The surface this antibody covers mixes strands, helices and loops, with patches of hydrophobic side chains lying beside acidic ones. It belongs to a DUF3846 domain-containing protein from Oscillospiraceae.

Target sequence: MKILVIEPEKAPYEKEIGDDIHDMQAIVGGCIEPIYFEPKETAIAWCNDEFLLNGSQPNRIVGNVLVHGTFFVSGNYMNEYGEWDSCSLTDDQIKKYSEMFETPIIVLEQMQATEIEVENTPDEEMADGPADKPEPEIAM

Starting antibody Fv: VH: QVQLVQSGAEVKKPGASVKVSCKASGYTFTDLFMNWVRQAPGQGLEWMGEILLLVGLTYYDEKFQGRVTMTRDTSISTAYMELSRLRSDDTAVYYCARPGGRFNTGLAYWGQGTTVTVSS VL: DIQMTQSPSFLSASVGDRVTITCRASQSIRNMLAWYQQKPEKAPKRLIYKASTLTSGVPSRFSGSGSGTEFTLTISSLQPEDFATYYCQQYVLLPLTFGQGTKLEIK

Structure prediction before any mutation:
Amino acid sequence: MKILVIEPEKAPYEKEIGDDIHDMQAIVGGCIEPIYFEPKETAIAWCNDEFLLNGSQPNRIVGNVLVHGTFFVSGNYMNEYGEWDSCSLTDDQIKKYSEMFETPIIVLEQMQATEIEVENTPDEEMADGPADKPEPEIAM
Amino acid sequence: QVQLVQSGAEVKKPGASVKVSCKASGYTFTDLFMNWVRQAPGQGLEWMGEILLLVGLTYYDEKFQGRVTMTRDTSISTAYMELSRLRSDDTAVYYCARPGGRFNTGLAYWGQGTTVTVSS
Amino acid sequence: DIQMTQSPSFLSASVGDRVTITCRASQSIRNMLAWYQQKPEKAPKRLIYKASTLTSGVPSRFSGSGSGTEFTLTISSLQPEDFATYYCQQYVLLPLTFGQGTKLEIK
């Protein structure tokens, strides 16, 4: 099945894997845990279930979670037995999630550090108030 | 052992601002969202927003948008919540809270709470 | 926004009783639900997360069940220290939302 892999500090890339649990575990480096970030449930993010404990570096914000280490996205569908199952991502999903996960958190951290140094002088962009949307878009 | 210790009680007049601090102790707290939750007297729990301490990324409940500012100082492992243009119905206990060390944990750790009283 | 509705809002029970509190979400939250206990003038304490996983150190008389939109907290044999207010909370989507609370009092 075609998946999207997101490694720390790297751009997302597609990969073909088997439908075996061991192929999925090999991507994340351990037992897998789902993150339900897509409201329509057409895709699932799969992470290491111990990523906060295993010393892996921060990677991306997925939904309301800062994921550490490598994770991947697969398709998700209701099969003929009424059960959720994994499937290949579509080309549209690959494009959508590649854009969604384009920017590693380390890049955003570096940008915030630079803005702090510059903001020792007044910055009118900070005066736009609570309706500043860049922060909500990053969370997506 | 994770601990969240908040600043002391505050009494404010309407129109003022209050800034509550939450000092975290323990391992690697910058990698999690710090949440702020308040509770008016005799009322339930109300989520105000959260901040990712690593980069200062914030999300606020629409109800508080424009009046709340969440910040942090990572050098002293401290998060801040500032609420401006206070009114009497902002009288509440304000809590900081964060997730546990594993994914999918809810709010595992809570500060002791900071009572803010807004009265004339 | 996901609305969380608890039932009942108030419950009177005796020591030794079996108590069940329910929580309904306005849309599926899968298993991303926590239960909190709050005693007067204290911070909330997480009892359960992932709908059914017991926090370390919480007595085994507490249990949680459910998925999707319907969840329950059960206390199998009520003890004196269990008289408190209980909140459910979803943590799947922002804004994070709590149920309105269930106050459990001694009969």
């Amino acid at each position: 099945m075609k998946i999207l892999v997101i490694e720390p500090e790297k751009a997302p890339y597609e990969k073909e894997i088997g439908d075996d649990i061991h192929d999925m575990q090999a991507i994340v480096g351990g037992c897998i845990e789902p993150i339900y970030f897509e409201p329509k449930e057409t895709a699932i993010a799969w992470c290491n279930d111990e990523f906060l404990l295993n010393g892996s570096q921060p990677n991306r914000i997925v939904g309301n979670v800062l994921v550490h280490g490598t994770f991947f996205v697969s398709g998700n569908y209701m099969n003929e037995y009424g059960e959720w199952d994994s499937c290949s991502l579509t080309d549209d999903q690959i494009k959508k999630y590649s854009e969604m996960f384009e920017t590693p958190i380390i890049v955003l951290e570096q940008m915030q550090a630079t803005e702090i140094e510059v903001e020792n002088t007044p910055d009118e962009e900070m005066a736009d108030g609570p309706a500043d949307k860049p922060e909500p878009e990053i969370a997506m | 052992q994770v601990q969240l210790v908040q600043s002391g009680a505050e009494v404010k007049k309407p129109g003022a601002s209050v800034k509550v601090s939450c000092k975290a102790s323990g391992y690697t707290f910058t990698d999690l969202f710090m949440n702020w939750v308040r509770q008016a007297p005799g009322q339930g729990l109300e989520w105000m927003g959260e901040i990712l301490l690593l980069v200062g990324l914030t999300y606020y409940d629409e109800k508080f948008q424009g009046r709340v500012t969440m910040t942090r100082d990572t050098s002293i492992s401290t998060a801040y919540m500032e609420l401006s243009r206070l009114r009497s119905d902002d009288t509440a206990v304000y809590y900081c809270a964060r997730p546990g060390g594993r994914f999918n944990t809810g709010l595992a750790y809570w500060g002791q709470g900071t009572t803010v009283t807004v009265s004339s | 926004d996901i609305q969380m509705t608890q039932s009942p809002s108030f419950l009177s029970a005796s020591v030794g009783d079996r108590v069940t509190i329910t929580c309904r979400a306005s849309q599926s939250i899968r298993n991303m639900l926590a239960w909190y206990q709050q005693k007067p003038e204290k911070a909330p304490k997480r009892l359960i997360y992932k709908a059914s996983t017991l926090t370390s150190g919480v007595p085994s008389r507490f249990s949680g069940s459910g998925s999707g939109t319907e969840f329950t907290l059960t206390i199998s044999s009520l003890q004196p220290e269990d008289f408190a207010t209980y909140y459910c909370q979803q943590y799947v989507l922002l804004p994070l939302t709590f149920g309105q609370g269930t106050k459990l009092e001694i009969k």

Every structure and binding outcome here comes from computation, not experiment. Antibody residues are marked HC (heavy chain) or LC (light chain) and numbered sequentially along each chain; unmarked residues belong to the target. Each round alters the incumbent, the best design so far.

## Round 1: HC 103

HC Phe103, in CDR-H3, rests against Glu33, Ile35, Phe51 and Val65. Is the HC Phe103→Val variant a stronger binder than the starting design?

Yes, it is predicted to be far stronger, and it becomes the incumbent. Valine keeps the first three partners and trades Val65 for Cys47. The antibody shifts, bringing HC Glu50 against Asn64, while HC Arg72 hydrogen-bonds to Gln112 and touches Met140. A compact hydrophobic side chain probably lets the wider interface settle better.

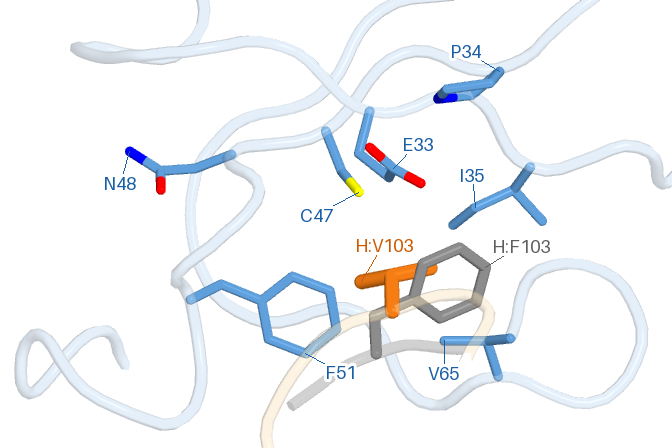
HC Phe103→Val near Glu33, Ile35, Cys47 and Phe51, with the old side chain gray, the new one orange and target residues blue. Each close-up shows one of several predicted models, with close polar atoms joined by dashes; some don't hold up in repeat predictions, and the text doesn't count them.

## Round 2: HC 31

HC Asp31, in CDR-H1, touches His68. Gain, loss or no change from HC Asp31→Ile?

Essentially no change is predicted, so the incumbent stays. Isoleucine reaches Leu52 as well as His68, but the pose moves and HC Arg72 loses both its partners. These effects may cancel.

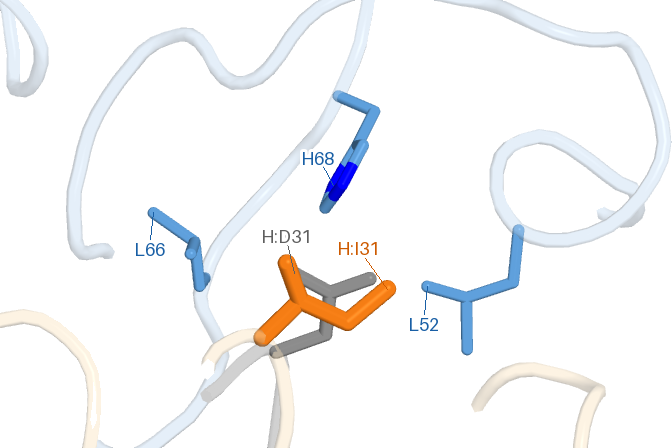
HC Asp31→Ile beside Leu52, Leu66 and His68.

## Round 3: HC 33 and 54

HC Phe33 in CDR-H1 lies on Asn64 and Val65, and HC Leu54 in CDR-H2 on Ile105 and Glu109. With HC Phe33→Met and HC Leu54→Glu together, does binding drop?

Yes, predicted binding drops sharply, and neither is kept. The variant cannot be placed reliably on the target, leaving no contacts to interpret. Losing the aromatic ring could hurt, as could putting a negative charge near Glu109, but the two effects cannot be separated.

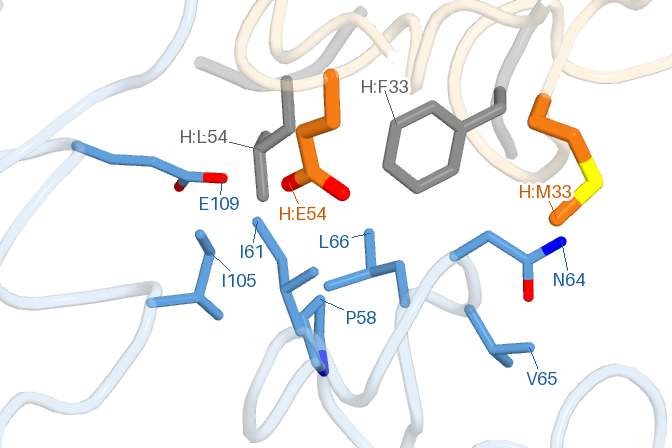
HC Phe33→Met and HC Leu54→Glu, with Asn64, Val65, Ile105 and Glu109.

## Round 4: HC 101 and LC 30

HC Gly101 in CDR-H3 only grazes Leu52 and Leu53. LC Arg30 in CDR-L1 leans on Tyr36 and Trp84 and forms a salt bridge with Glu41. Should we worry that HC Gly101→Ser with LC Arg30→Ser might wreck binding?

No, the pair seems to leave predicted binding alone, and the incumbent stands. In a shifted pose, HC Ser101 meets Leu53 and LC Ser30 hydrogen-bonds to Tyr36. These additions may offset the lost arginine contacts.

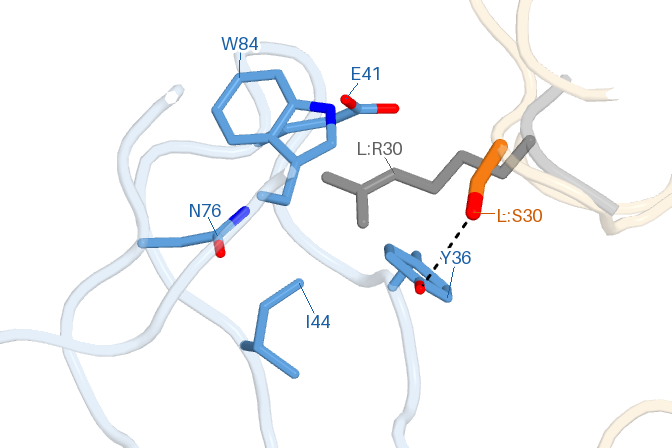
LC Arg30→Ser near Tyr36, Glu41 and Trp84.

## Round 5: HC 57 and 102

HC Leu57 in CDR-H2 contacts Ile61, while HC Arg102 in CDR-H3 forms salt bridges with Asp49 and Glu50. Can a variant with HC Leu57→Trp and HC Arg102→His out-bind the incumbent?

No, it is predicted to fall short and is set aside. Tryptophan keeps Ile61 and adds Leu108 and Lys133, but histidine sits against Leu53 with neither salt bridge. Lost charge pairing is a plausible cause, although the bulky tryptophan may contribute by displacing the antibody.

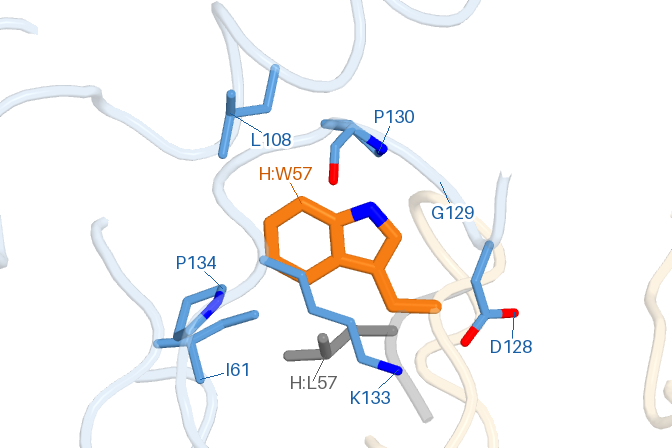
HC Leu57→Trp near Ile61, Leu108 and Lys133.

## Round 6: HC 30 and 33

In CDR-H1, HC Thr30 brushes Leu66 and HC Phe33 covers Asn64 and Val65. Do HC Thr30→Ile and HC Phe33→Tyr make a stronger binder?

No, modelled binding is weaker, so both are dropped. Isoleucine finds no lasting partner, and tyrosine keeps the old ring's contacts. Elsewhere, HC Glu50 leaves Asn64, HC Leu57 leaves Ile61 and HC Arg72 leaves Gln112. Accommodating the added hydroxyl might force this shift, but either substitution could be responsible.

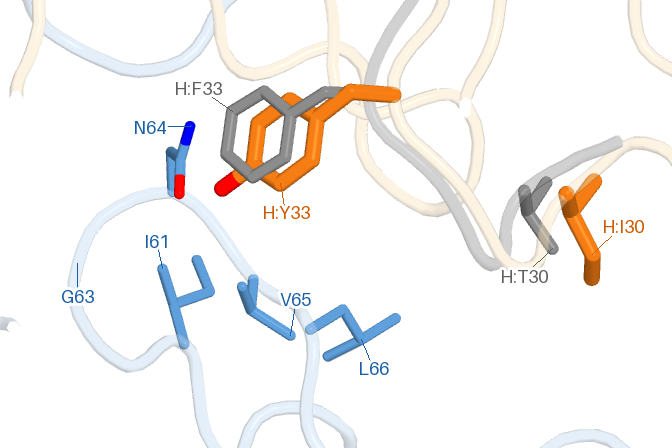
HC Thr30→Ile and HC Phe33→Tyr, with Asn64, Val65 and Leu66.

## Round 7: HC 31

HC Asp31 still sits against His68. Does HC Asp31→Leu bring a gain, a loss or no change?

No real change is computed, and aspartate stays. Leucine also touches His68, while neighboring HC Leu32 slips off Leu52. As with isoleucine, extra hydrophobicity here appears to buy little.

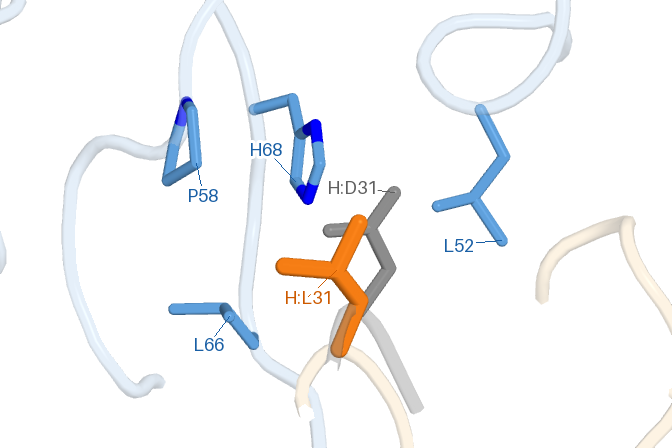
HC Asp31→Leu near Leu52, Leu66 and His68.

## Round 8: HC 101

HC Gly101, lacking a side chain, hardly reaches Leu52 and Leu53. Judge HC Gly101→Leu: does binding drop?

No, predicted binding climbs, making this the incumbent. The new side chain nestles against both target leucines, although HC Arg72 loses Met140. Leucine probably buries hydrophobic surface that glycine leaves open and serine only partly covers.

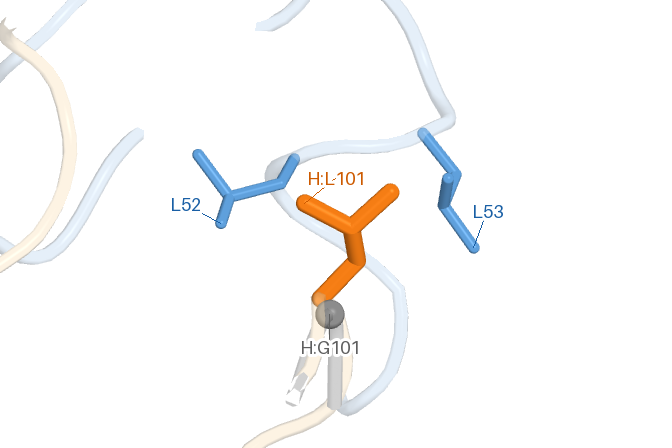
HC Gly101→Leu beside Leu52 and Leu53.

## Round 9: HC 101 and 103

HC Leu101 now contacts Leu52 and Leu53, and HC Val103 contacts Glu33, Cys47 and Phe51. Is there reason to fear HC Leu101→Tyr combined with HC Val103→Arg?

Yes, binding is predicted to worsen greatly, and the incumbent remains. Tyrosine holds only Leu52. Arginine lies along Glu33, Ile35, Phe51 and Val65 and hydrogen-bonds to the Pro34 backbone, but HC Tyr59 loses its bond to the Gly63 backbone. Arginine's packing partners match those of the original phenylalanine, suggesting that bulk again spoils the fit, though the new tyrosine may share the blame.

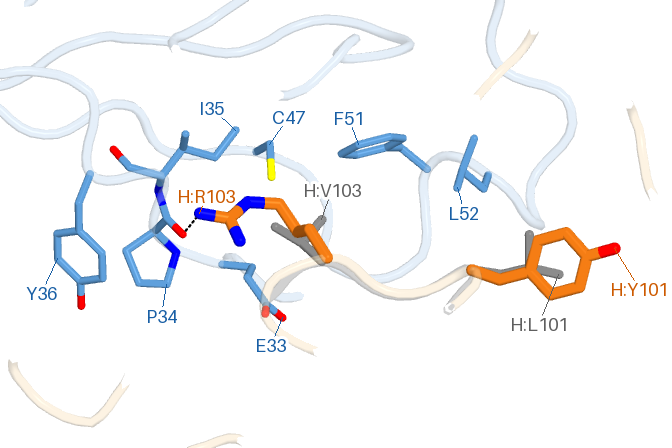
HC Leu101→Tyr and HC Val103→Arg, with Glu33, Pro34, Ile35, Phe51 and Leu52.

## Round 10: HC 53 and LC 30

HC Leu53 in CDR-H2 has no consistent target contact; LC Arg30 engages Tyr36, Trp84 and Glu41. Can the variant carrying HC Leu53→Pro and LC Arg30→His out-bind the incumbent?

Yes, it is predicted to, and both carry forward. Histidine fits against all three partners, replacing the Glu41 salt bridge with a hydrogen bond, and HC Arg102 gains Leu53 as the pose adjusts. Proline makes no stable contact but may stiffen its loop. Either substitution, or both, could supply the benefit.

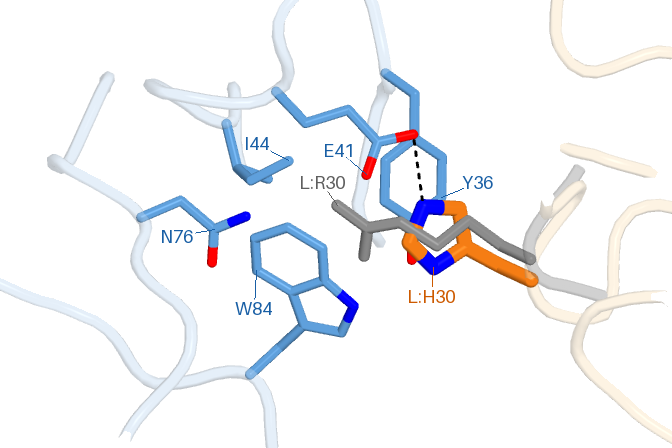
LC Arg30→His near Tyr36, Glu41 and Trp84.

## Round 11: HC 54

HC Leu54 rests on Glu109. Is the HC Leu54→Ser variant a stronger binder?

No, it is predicted to be about equivalent, so leucine stays. Serine merely skims the target, but HC Val55 gains Leu108 and HC Arg72 hydrogen-bonds to Gln112, perhaps compensating.

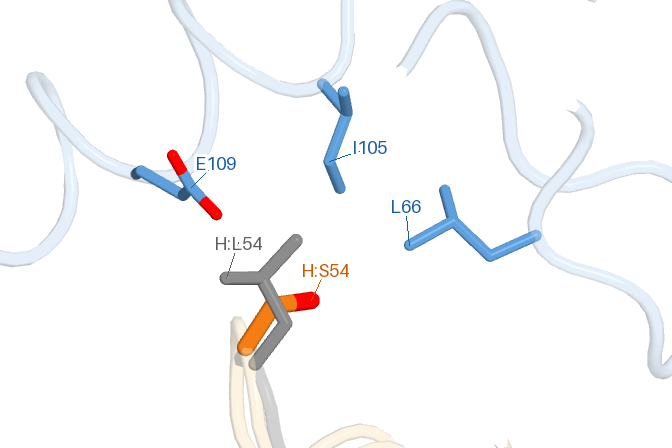
HC Leu54→Ser near Leu66, Ile105 and Glu109.

## Round 12: LC 50

LC Lys50 in CDR-L2 forms a salt bridge with Glu33. Gain, loss or no change from LC Lys50→Arg?

No appreciable change is expected, and lysine is retained. Arginine pairs with both Glu33 and Asp49, and HC Leu54 picks up Ile105. The contacts do not explain why these additions bring no advantage.

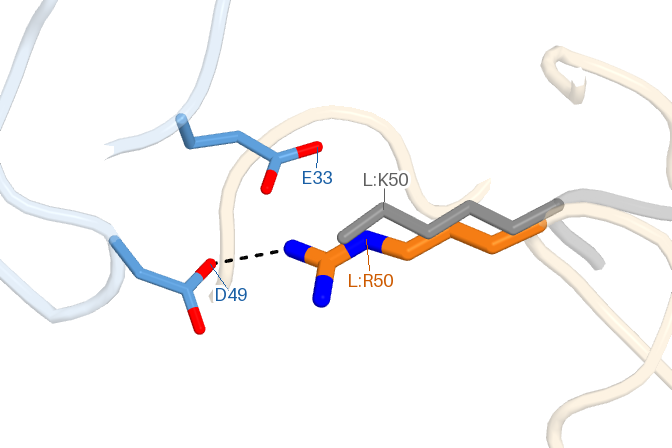
LC Lys50→Arg beside Glu33 and Asp49.

## Round 13: HC 54 and 57

HC Leu54 touches Glu109, and HC Leu57 touches Ile61. Consider HC Leu54→Arg with HC Leu57→Phe: does binding fall?

No, modelled binding holds steady, and the incumbent is unchanged. Arginine forms a salt bridge with Glu109 and reaches Pro58; phenylalanine keeps Ile61 and adds Met140. The cost of stripping water from the charges may cancel the bridge's benefit.

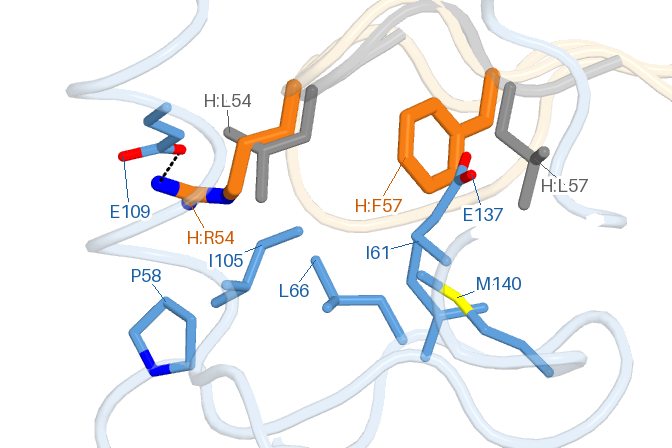
HC Leu54→Arg and HC Leu57→Phe, with Pro58, Ile61, Glu109 and Met140.

## Round 14: HC 55

HC Val55 in CDR-H2 sits against Ile105 and Glu109, and makes a backbone hydrogen bond to Gln112. Should HC Val55→Thr worry us?

No, predicted binding seems undisturbed, and valine stays. The similarly shaped but more polar threonine only brushes Ile61, Ile105 and Gln112. HC Leu54 moves onto Ile105, possibly making up the difference.

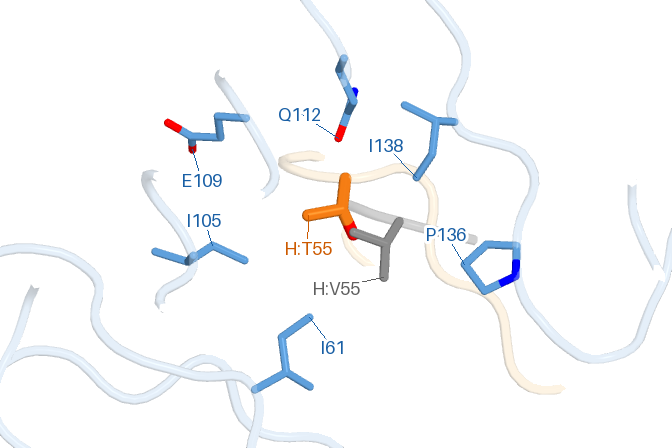
HC Val55→Thr near Ile61, Ile105, Glu109 and Gln112.

## What the predictions favor

The best design is the round 10 variant, predicted to bind far better than the start. It carries HC Phe103→Val, HC Gly101→Leu, HC Leu53→Pro and LC Arg30→His.

Final sequence: VH: QVQLVQSGAEVKKPGASVKVSCKASGYTFTDLFMNWVRQAPGQGLEWMGEILPLVGLTYYDEKFQGRVTMTRDTSISTAYMELSRLRSDDTAVYYCARPGLRVNTGLAYWGQGTTVTVSS VL: DIQMTQSPSFLSASVGDRVTITCRASQSIHNMLAWYQQKPEKAPKRLIYKASTLTSGVPSRFSGSGSGTEFTLTISSLQPEDFATYYCQQYVLLPLTFGQGTKLEIK

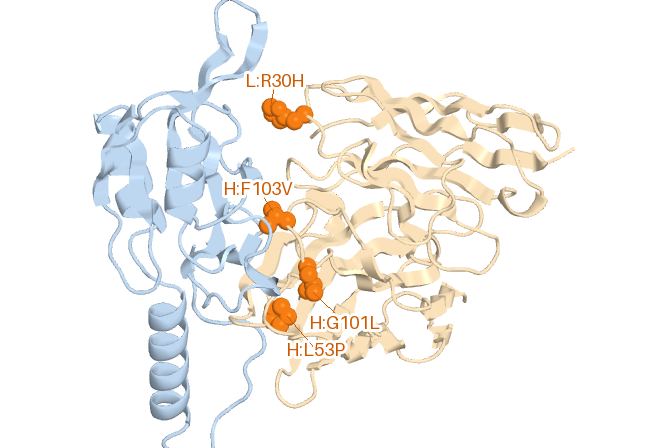
The final complex, with the target pale blue, the antibody pale orange and side chains that differ from the start as orange spheres.

The clearest preferences lie in CDR-H3: a compact hydrophobic residue at HC 103 beside Cys47 and Phe51, and an aliphatic one at HC 101 against Leu53. Paired substitutions suggest, less firmly, keeping phenylalanine at HC 33 over Asn64 and Val65, and a positive charge at HC 102 facing Asp49 and Glu50. HC Pro53 and LC His30 are favored together.

Around these, HC Leu52 and HC Leu57 cover Ile61, HC Tyr59 and HC Asn104 supply hydrogen bonds, and either lysine or arginine at LC 50 pairs with Glu33. HC 31, 54 and 55 accept some variety without predicted gain.

The predictions argue against bulk at HC 103, and advise caution with tyrosine at HC 101 or an acid at HC 54 near Glu109. They favor side chains that fit their own patch while leaving the rest of the interface seated.